# Nanobody replacements against a DUF3227 protein

The target is the DUF3227 domain-containing protein from Candidatus Bathyarchaeota archaeon.

Target sequence: MLSENSHFVIEKLREIYESILYSSIGESAGRAVLLLLRRNLKRDPFIVLWEDPIAFHKALEKVLGVGARVLVRLLVNVLTESGLTINSDYFLELINRGAVEEIRSYLMKIADSHGKK

Starting nanobody, numbered sequentially along the chain: QVKLEESGGGSVQTGGSLRLTCAASGRTLENFVMGWFRQAPGKEREFVSGIGVLGAPTGYADSVKGRFTISRDNAKNTVDLQMNSLKPEDTAIYYCAARSVLRRGASPSDFQYWGQGTQVTVSS

Predicted structure:
């Protein structure tokens, strides 16, 4: 069940993830990736990202392979611009051990950084 | 922040070639989409070429396709624009610019960091 805050965060994450994806592989290839993610997850990928970030990340690795690591690096860079010292390996470790609440905390910070400056 | 400096501009005759280099300091370019823009006298600044975070995709204005090649070297923290078969219409100040991955467009307003520009003059 989505709360009002969850809906707002999911839409911000959609915008951010799409922008990063398009900046990494181009809009045409990026849209194809989003379609494949939707087919793999059988739902809107960004609702899944919020509800089950582990499943989202596994699907992303399946579709992009090594490219998923680049997307994580760029997402983590958004956090470090906010003054946090976190790296991609740590973020991936959160995913591996299923630290959903901590992952959501970082996703909130990513969403909040979009409107700064 | 990112500080950008262009080099390689100058005067050349029609048909000639120039290579522009944009060097960055302060922060690495590896997290930015990079672009070249130009501004001719009396005209608005316009997109010339862009290059994605991983060195792809590349994009070019129709007026320069097949003549200009953009490349990046993240180890040297540089972006180059190789300009071949130059025409008088290519005369302009050329600017290097960096765009956050959080933006999507290729207009000047989508880019946050700019170099000072380098003059390219192509004579008949």
């Amino acid at each position: 069940m989505l709360s009002e805050n969850s809906h707002f965060v999911i839409e911000k994450l959609r915008e951010i993830y799409e922008s990063i994806l398009y900046s990494s592989i181009g809009e045409s290839a990026g849209r194809a990736v989003l379609l494949l993610l939707r087919r793999n997850l059988k739902r809107d990928p960004f609702i899944v990202l919020w509800e089950d970030p582990i499943a989202f990340h596994k699907a992303l690795e399946k579709v992009l392979g090594v490219g998923a690591r680049v997307l994580v690096r760029l997402l983590v860079n958004v956090l470090t611009e906010s003054g946090l010292t976190i790296n991609s390996d740590y973020f991936l470790e959160l995913i591996n051990r299923g630290a959903v609440e901590e992952i959501r905390s970082y996703l909130m910070k990513i969403a909040d950084s979009h409107g700064k400056k | 922040q990112v500080k950008l400096e262009e080099s390689g501009g100058g005067s050349v005759q029609t048909g000639g070639s120039l290579r522009l280099t944009c060097a960055a300091s302060g922060r690495t370019l590896e997290n930015f989409v990079m672009g070249w823009f130009r501004q001719a006298p009396g005209k608005e600044r316009e997109f010339v070429s862009g290059i994605g975070v991983l060195g792809a995709p590349t994009g070019y204005a129709d007026s320069v396709k097949g003549r200009f090649t953009i490349s990046r070297d993240n180890a040297k923290n540089t972006v180059d624009l190789q300009m071949n078969s130059l025409k008088p219409e290519d005369t302009a100040i050329y600017y290097c610019a960096a765009r956050s991955v959080l933006r999507r467009g290729a207009s000047p307003s989508d880019f946050q960091y700019w170099g000072q520009g380098t003059q390219v003059t192509v004579s008949s």

All structures and binding outcomes here are computed predictions, not laboratory measurements.

## 1. N31Y+R99T

What happens when CDR1 gains a ring and CDR3 loses a charge?

The predicted effect is strongly negative. In the starting design, which remains the incumbent, binder N31 hydrogen-bonds to target R73 and N77, and binder R99 to target S23. The mutant cannot be placed reliably, leaving each replacement's share unknown.

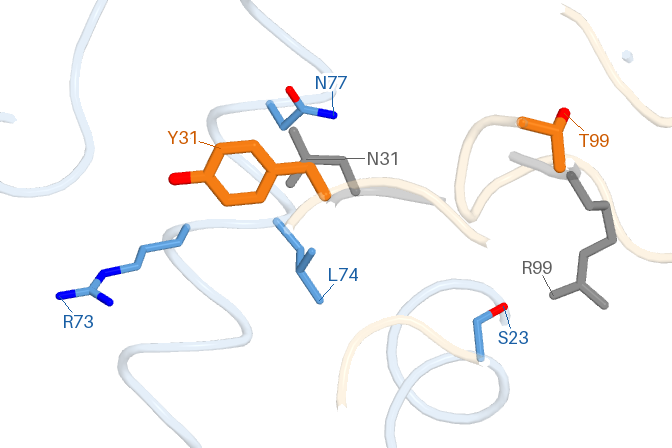
N31Y+R99T beside target S23, R73, L74 and N77, with old side chains gray, new ones orange and target residues blue. Here and below, any dashes link polar atoms that lie close in one sampled model; the text counts only contacts that most of the models share.

## 2. L54M+P57V

How do two nonpolar replacements in CDR2 fare?

Their predicted effect is negative. Methionine keeps leucine's contact with target V70 and adds S24, while valine rests on target I25 and G26 as proline does. These contacts do not explain the decline.

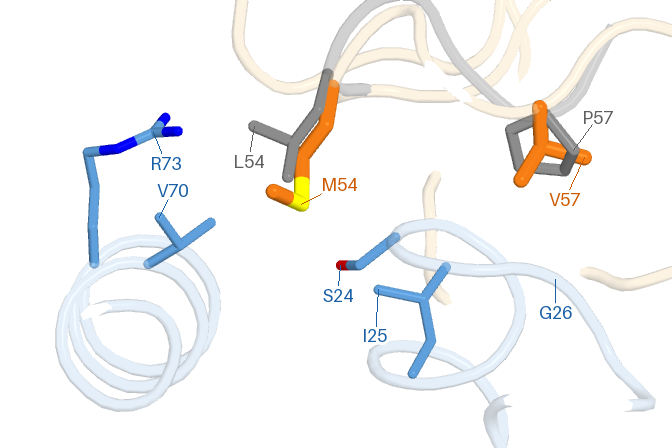
L54M+P57V with target S24, I25, G26, V70 and R73.

## 3. L29I+G52F

What follows from isoleucine in CDR1 and phenylalanine in CDR2?

The predicted effect is positive, and this mutant becomes the incumbent. Binder position 29 makes no lasting contact either way. Where glycine only grazes target S23, phenylalanine covers Y22, S23 and G26 at a helix end. Binder L54 also gains packing and a backbone hydrogen bond with target S24. The ring plausibly fills empty space, though neither replacement is tested alone.

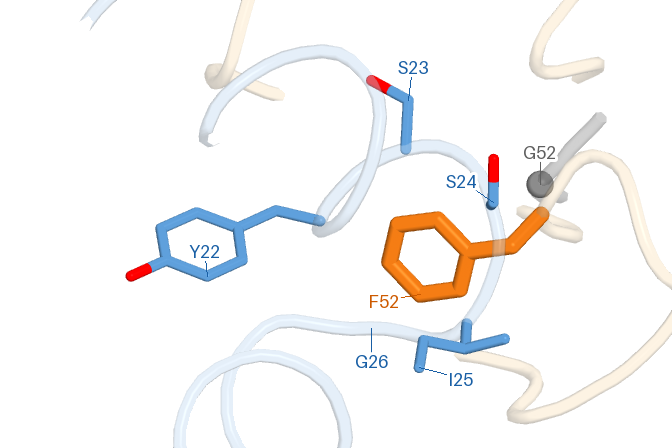
G52F with target Y22 through G26.

## 4. N31Y+R104K

How does the CDR1 tyrosine do alongside a CDR3 lysine?

The pair has a negative predicted effect. Tyrosine lies against target R73 and L74 but lacks asparagine's hydrogen bond. Binder R104 forms a salt bridge with target E18 and hydrogen bonds with S19 and the E15 backbone, whereas lysine holds no stable contact. Charge alone apparently cannot reproduce the network made by arginine's branched tip.

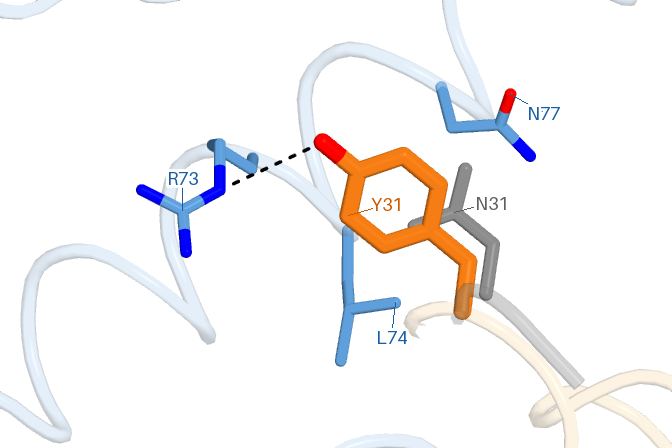
N31Y near target R73, L74 and N77.

## 5. L54I+R104Q

What if that arginine becomes glutamine, with isoleucine in CDR2?

The predicted effect is about neutral, so the incumbent stays. Isoleucine keeps the backbone bond to target S24 but loses V70. Glutamine gives up the salt bridge yet hydrogen-bonds to target S19 and S23, which may compensate.

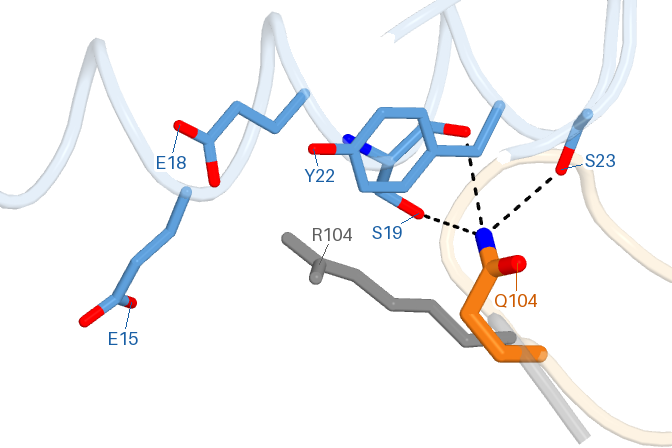
R104Q with target E15, E18, S19, Y22 and S23.

## 6. L102E+R104L

What comes of making one CDR3 position acidic and another nonpolar?

The predicted effect is strongly negative, with no dependable binding arrangement. Binder L102 normally sits against target I20, V78 and H114, a largely hydrophobic patch where burying glutamate is probably costly. Leucine at binder position 104 cannot supply arginine's polar bonds.

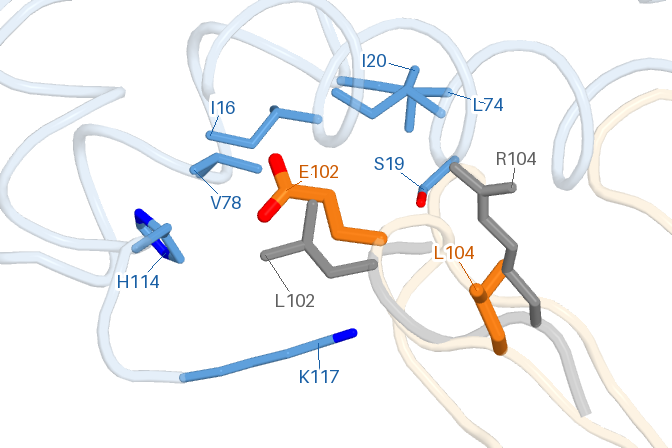
L102E+R104L overlaid on the incumbent's pose, near target S19, I20, V78 and H114.

## 7. N31H+V53N

How does a mutant with histidine in CDR1 and asparagine in CDR2 compare?

Its predicted effect is strongly negative, and its position on the target is uncertain. In the incumbent, binder N31 and V53 both touch target L74, and the valine's backbone bonds to that of target S23. A bulkier ring and a new polar group may fit poorly around that leucine.

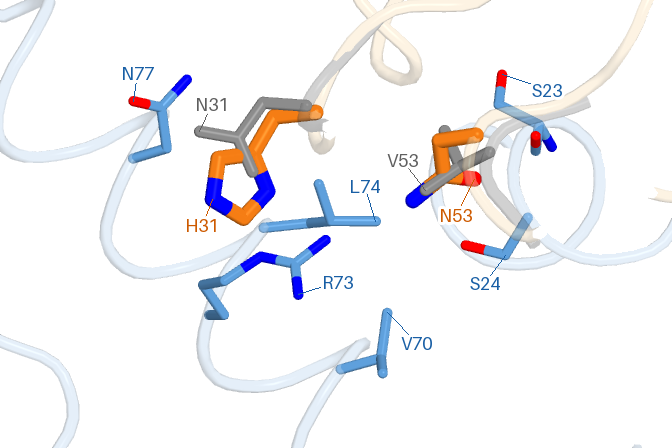
N31H+V53N overlaid on the incumbent's pose, near target S23, R73, L74 and N77.

## 8. F32Y+L54M

What does methionine in CDR2 do when paired with an extra hydroxyl in CDR1?

The predicted effect is positive, and both replacements carry forward. Binder Y32 brushes target E81, where phenylalanine has no consistent contact. Flexible methionine retains leucine's contacts with target S24, I25 and V70 and also reaches G67. That reach may help, but L54M also appears in the unfavorable second mutant, so any benefit seems to depend on context.

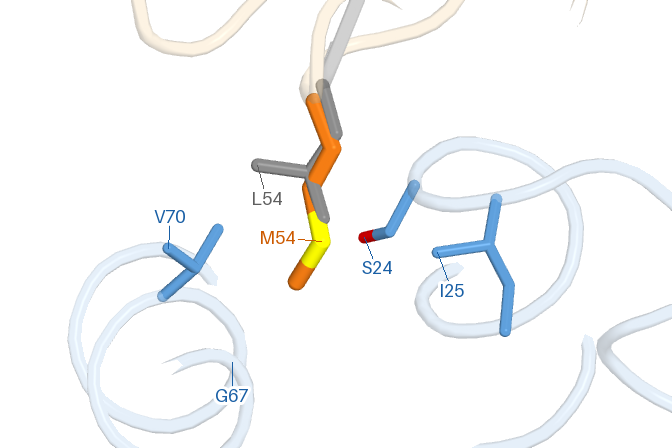
L54M among target S24, I25, G67 and V70.

## 9. N31E+P57N

What results from an acid in CDR1 and an amide in CDR2?

Together they have a negative predicted effect. Glutamate loses asparagine's hydrogen bonds to target R73 and N77, and binder R27 loses its salt bridge with target E81. Binder N57 gains a hydrogen bond to the target I25 backbone but drops proline's contact with target G26. The loosening of CDR1 may outweigh that new bond.

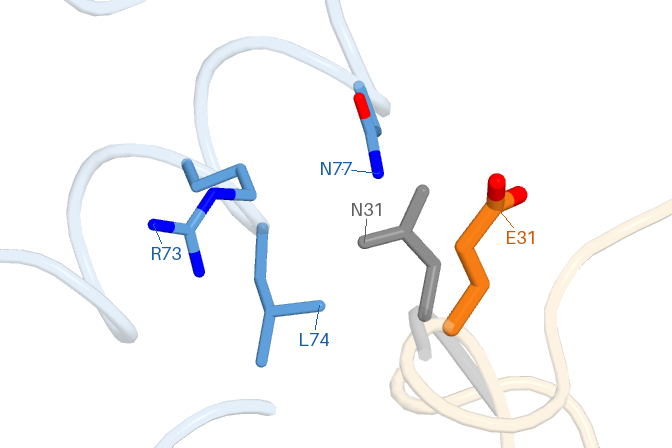
N31E beside target R73, L74 and N77.

## 10. E30W+V33H

How does CDR1 respond to two new rings?

The predicted effect is strongly negative, and no trustworthy complex emerges. In the incumbent, binder E30 forms a salt bridge with target R73, and binder V33 rests on target S23. Lost charge pairing or crowding could be responsible.

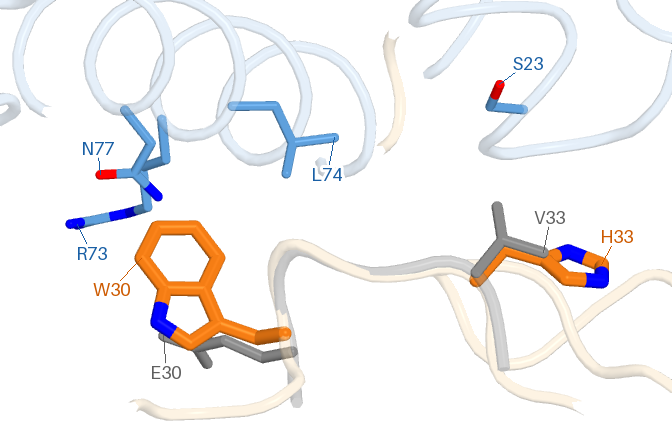
E30W+V33H with target S23, R73, L74 and N77.

## 11. N31L+Y32F

What if CDR1 takes a leucine and regains its phenylalanine?

The predicted effect is roughly neutral, and the incumbent is kept. Leucine preserves packing against target L74 and N77 without asparagine's hydrogen bonds, while phenylalanine gives up a faint touch on target E81. Binder R27 gains a hydrogen bond to target N77. A similarly sized side chain that keeps the packing therefore seems tolerable at binder position 31.

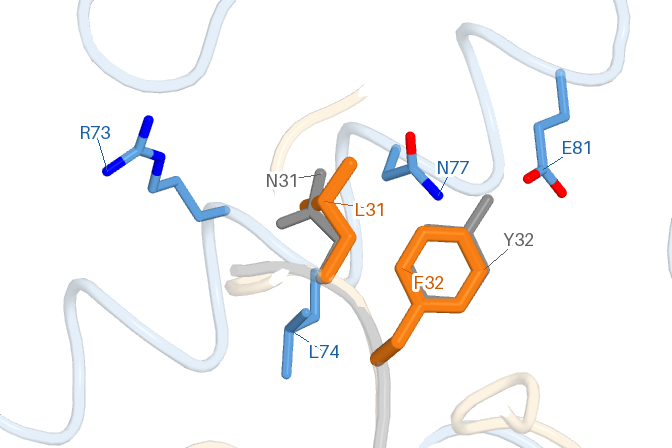
N31L+Y32F near target R73, L74, N77 and E81.

## 12. V33W+F52I

What happens when a ring is added to CDR1 and removed from CDR2?

Here the predicted effect is negative. Tryptophan, despite its size, contacts only target S23, as valine does. Isoleucine spans target S23 through G26 but misses Y22. Binder P57 also loses target I25 and G26, and binder M54 loses target G67, suggesting a poorer seat for CDR2.

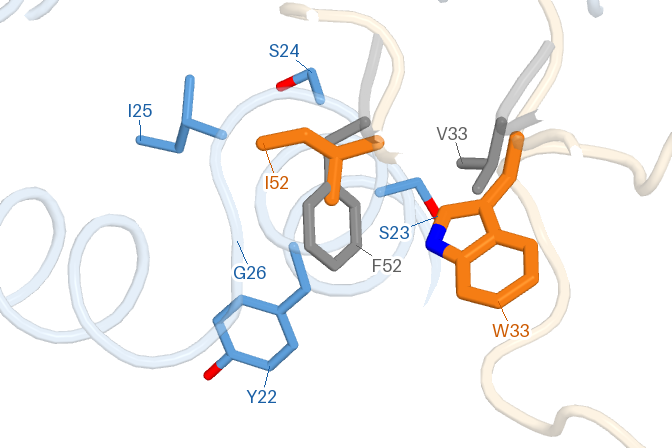
V33W+F52I with target Y22 through G26.

## 13. F52S+R104E

How do a small CDR2 residue and a CDR3 charge reversal fare?

The predicted effect is negative. Serine trades the ring's broad packing for a hydrogen bond to the target S24 backbone. Glutamate merely skims target S19 in place of arginine's network, and is probably repelled by target E18.

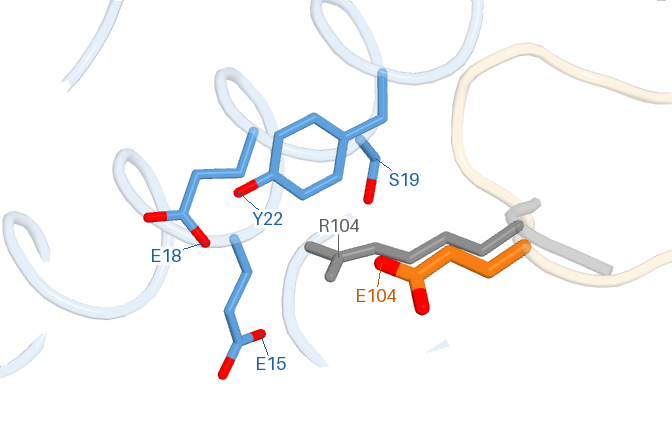
R104E beside target E15, E18, S19 and Y22.

## 14. A56V+A106F

What follows from enlarging an alanine in both CDR2 and CDR3?

A positive predicted effect makes this mutant the incumbent. At binder position 56, alanine lightly touches target S24 and I25, and valine grazes only I25. Binder position 106 has no persistent contact before or after. The contacts leave this gain unexplained.

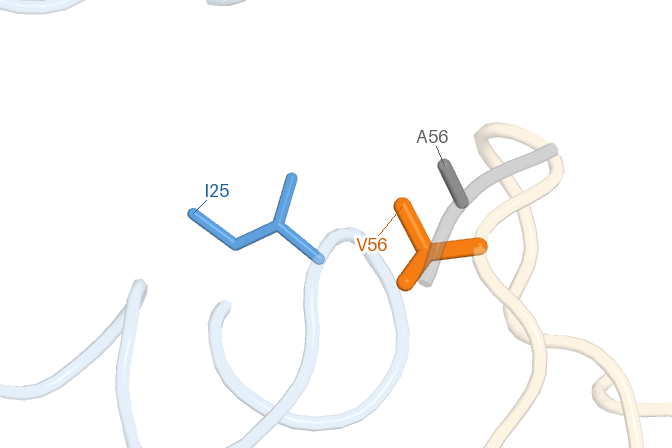
A56V next to target I25.

## 15. N31S+V101L

What about a shorter polar residue in CDR1 and a longer nonpolar one in CDR3?

Their predicted effect is negative. Serine keeps the hydrogen bond to target N77 but loses R73 and L74. Leucine repeats valine's contacts with target I20, S23 and L74, while binder L102 shifts from target I20 to I16. Either disturbance could matter.

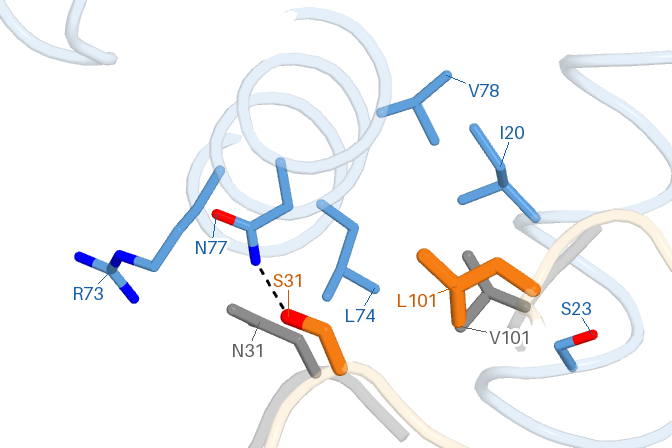
N31S+V101L with target I20, S23, R73, L74, N77 and V78.

## 16. M54D+V101Y

How does aspartate in CDR2 combine with tyrosine in CDR3?

The predicted effect is strongly negative. Aspartate keeps the backbone bond to target S24 but loses methionine's packing on G67 and V70. Tyrosine adds hydrogen bonds to target N77 and the L74 and V78 backbones, while binder N31 loses its hold on target N77. The new bonds apparently cannot offset a displaced neighbor and a charge beside a nonpolar surface.

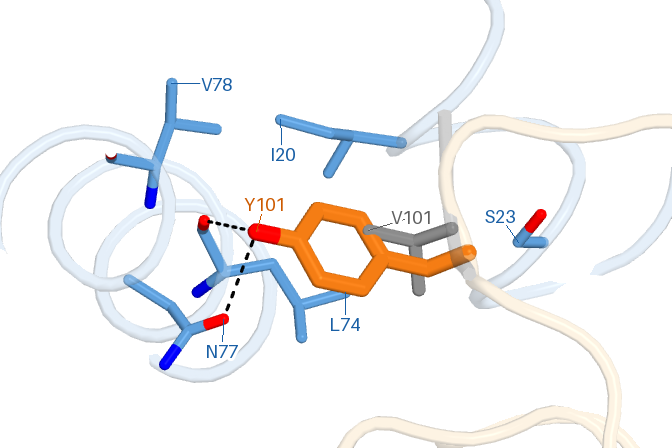
V101Y among target I20, S23, L74, N77 and V78.

## 17. R99T+R104M

What if two CDR3 arginines become uncharged?

The mutant has a strongly negative predicted effect and no reliable placement. Threonine is probably too short for binder R99's hydrogen bond to target S23, and methionine cannot reproduce binder R104's polar bonds to target E15, E18 and S19. R99T also features in the first mutant, making it a suspect without isolating it.

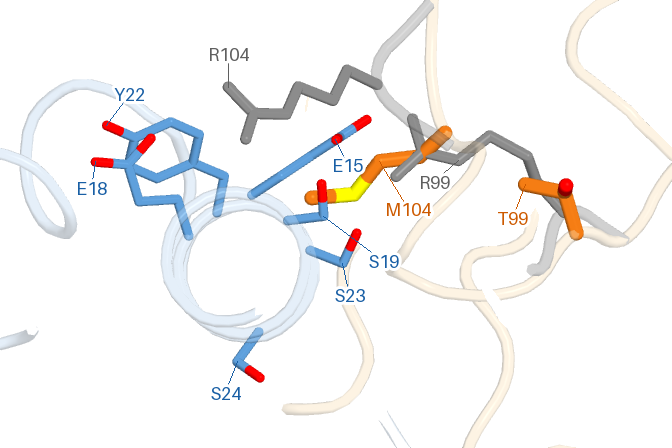
R99T+R104M overlaid on the incumbent's pose, near target E15, E18, S19, Y22 and S23.

## 18. V33D+R104D

What comes of placing aspartate in both CDR1 and CDR3?

The predicted effect is strongly negative, with no convincing complex. One acid replaces a valine packed against target S23, and the other replaces the arginine paired with target E18. Charge burial and repulsion are plausible causes.

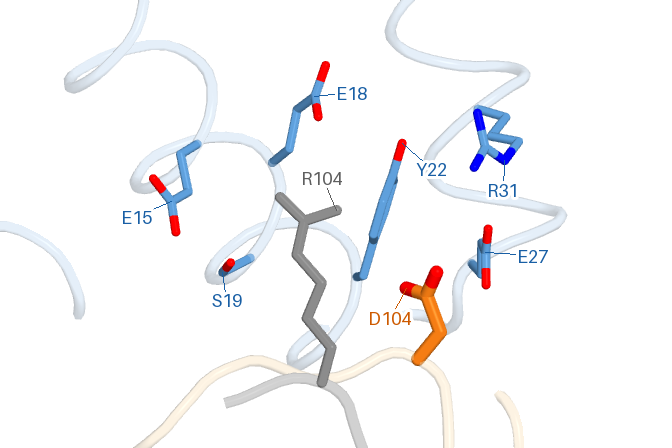
R104D overlaid on the incumbent's pose, near target E15, E18, S19 and Y22.

## The final design and what the target wants

Mutant 14 is the best overall. It carries L29I+F32Y+G52F+L54M+A56V+A106F and is predicted to be far better than the starting nanobody.

Final sequence: QVKLEESGGGSVQTGGSLRLTCAASGRTIENYVMGWFRQAPGKEREFVSGIFVMGVPTGYADSVKGRFTISRDNAKNTVDLQMNSLKPEDTAIYYCAARSVLRRGFSPSDFQYWGQGTQVTVSS

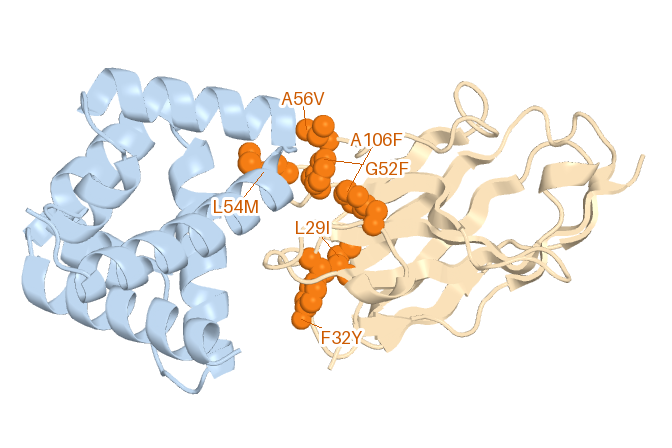
The final complex, with the target pale blue, the binder pale orange and side chains that differ from the start as orange spheres.

The predictions favor a hydrophobic center. In CDR2, this means an aromatic F52 over target Y22, S23, I25 and G26, a compact V53 against target L74, and a long nonpolar M54 reaching target G67 and V70. Backbone hydrogen bonds to target S23 and S24 anchor that loop. Elsewhere, small binder V33 and V101 flank target S23, and binder L102 covers target I20 and V78.

Around this center, they favor matched polar groups: binder R104 with target E15, E18 and S19, binder R99 with target S23, binder N31 with target R73 and N77, and binder R27 with target E81. Glutamine at binder position 104 and leucine at 31 appear tolerable in the pairs tested.

They disfavor acids at binder positions 31, 33, 54, 102 and 104, rings at 31, 33 and 101, and loss of F52 or R99. Because every mutant carries two replacements, these preferences for individual positions remain inferences.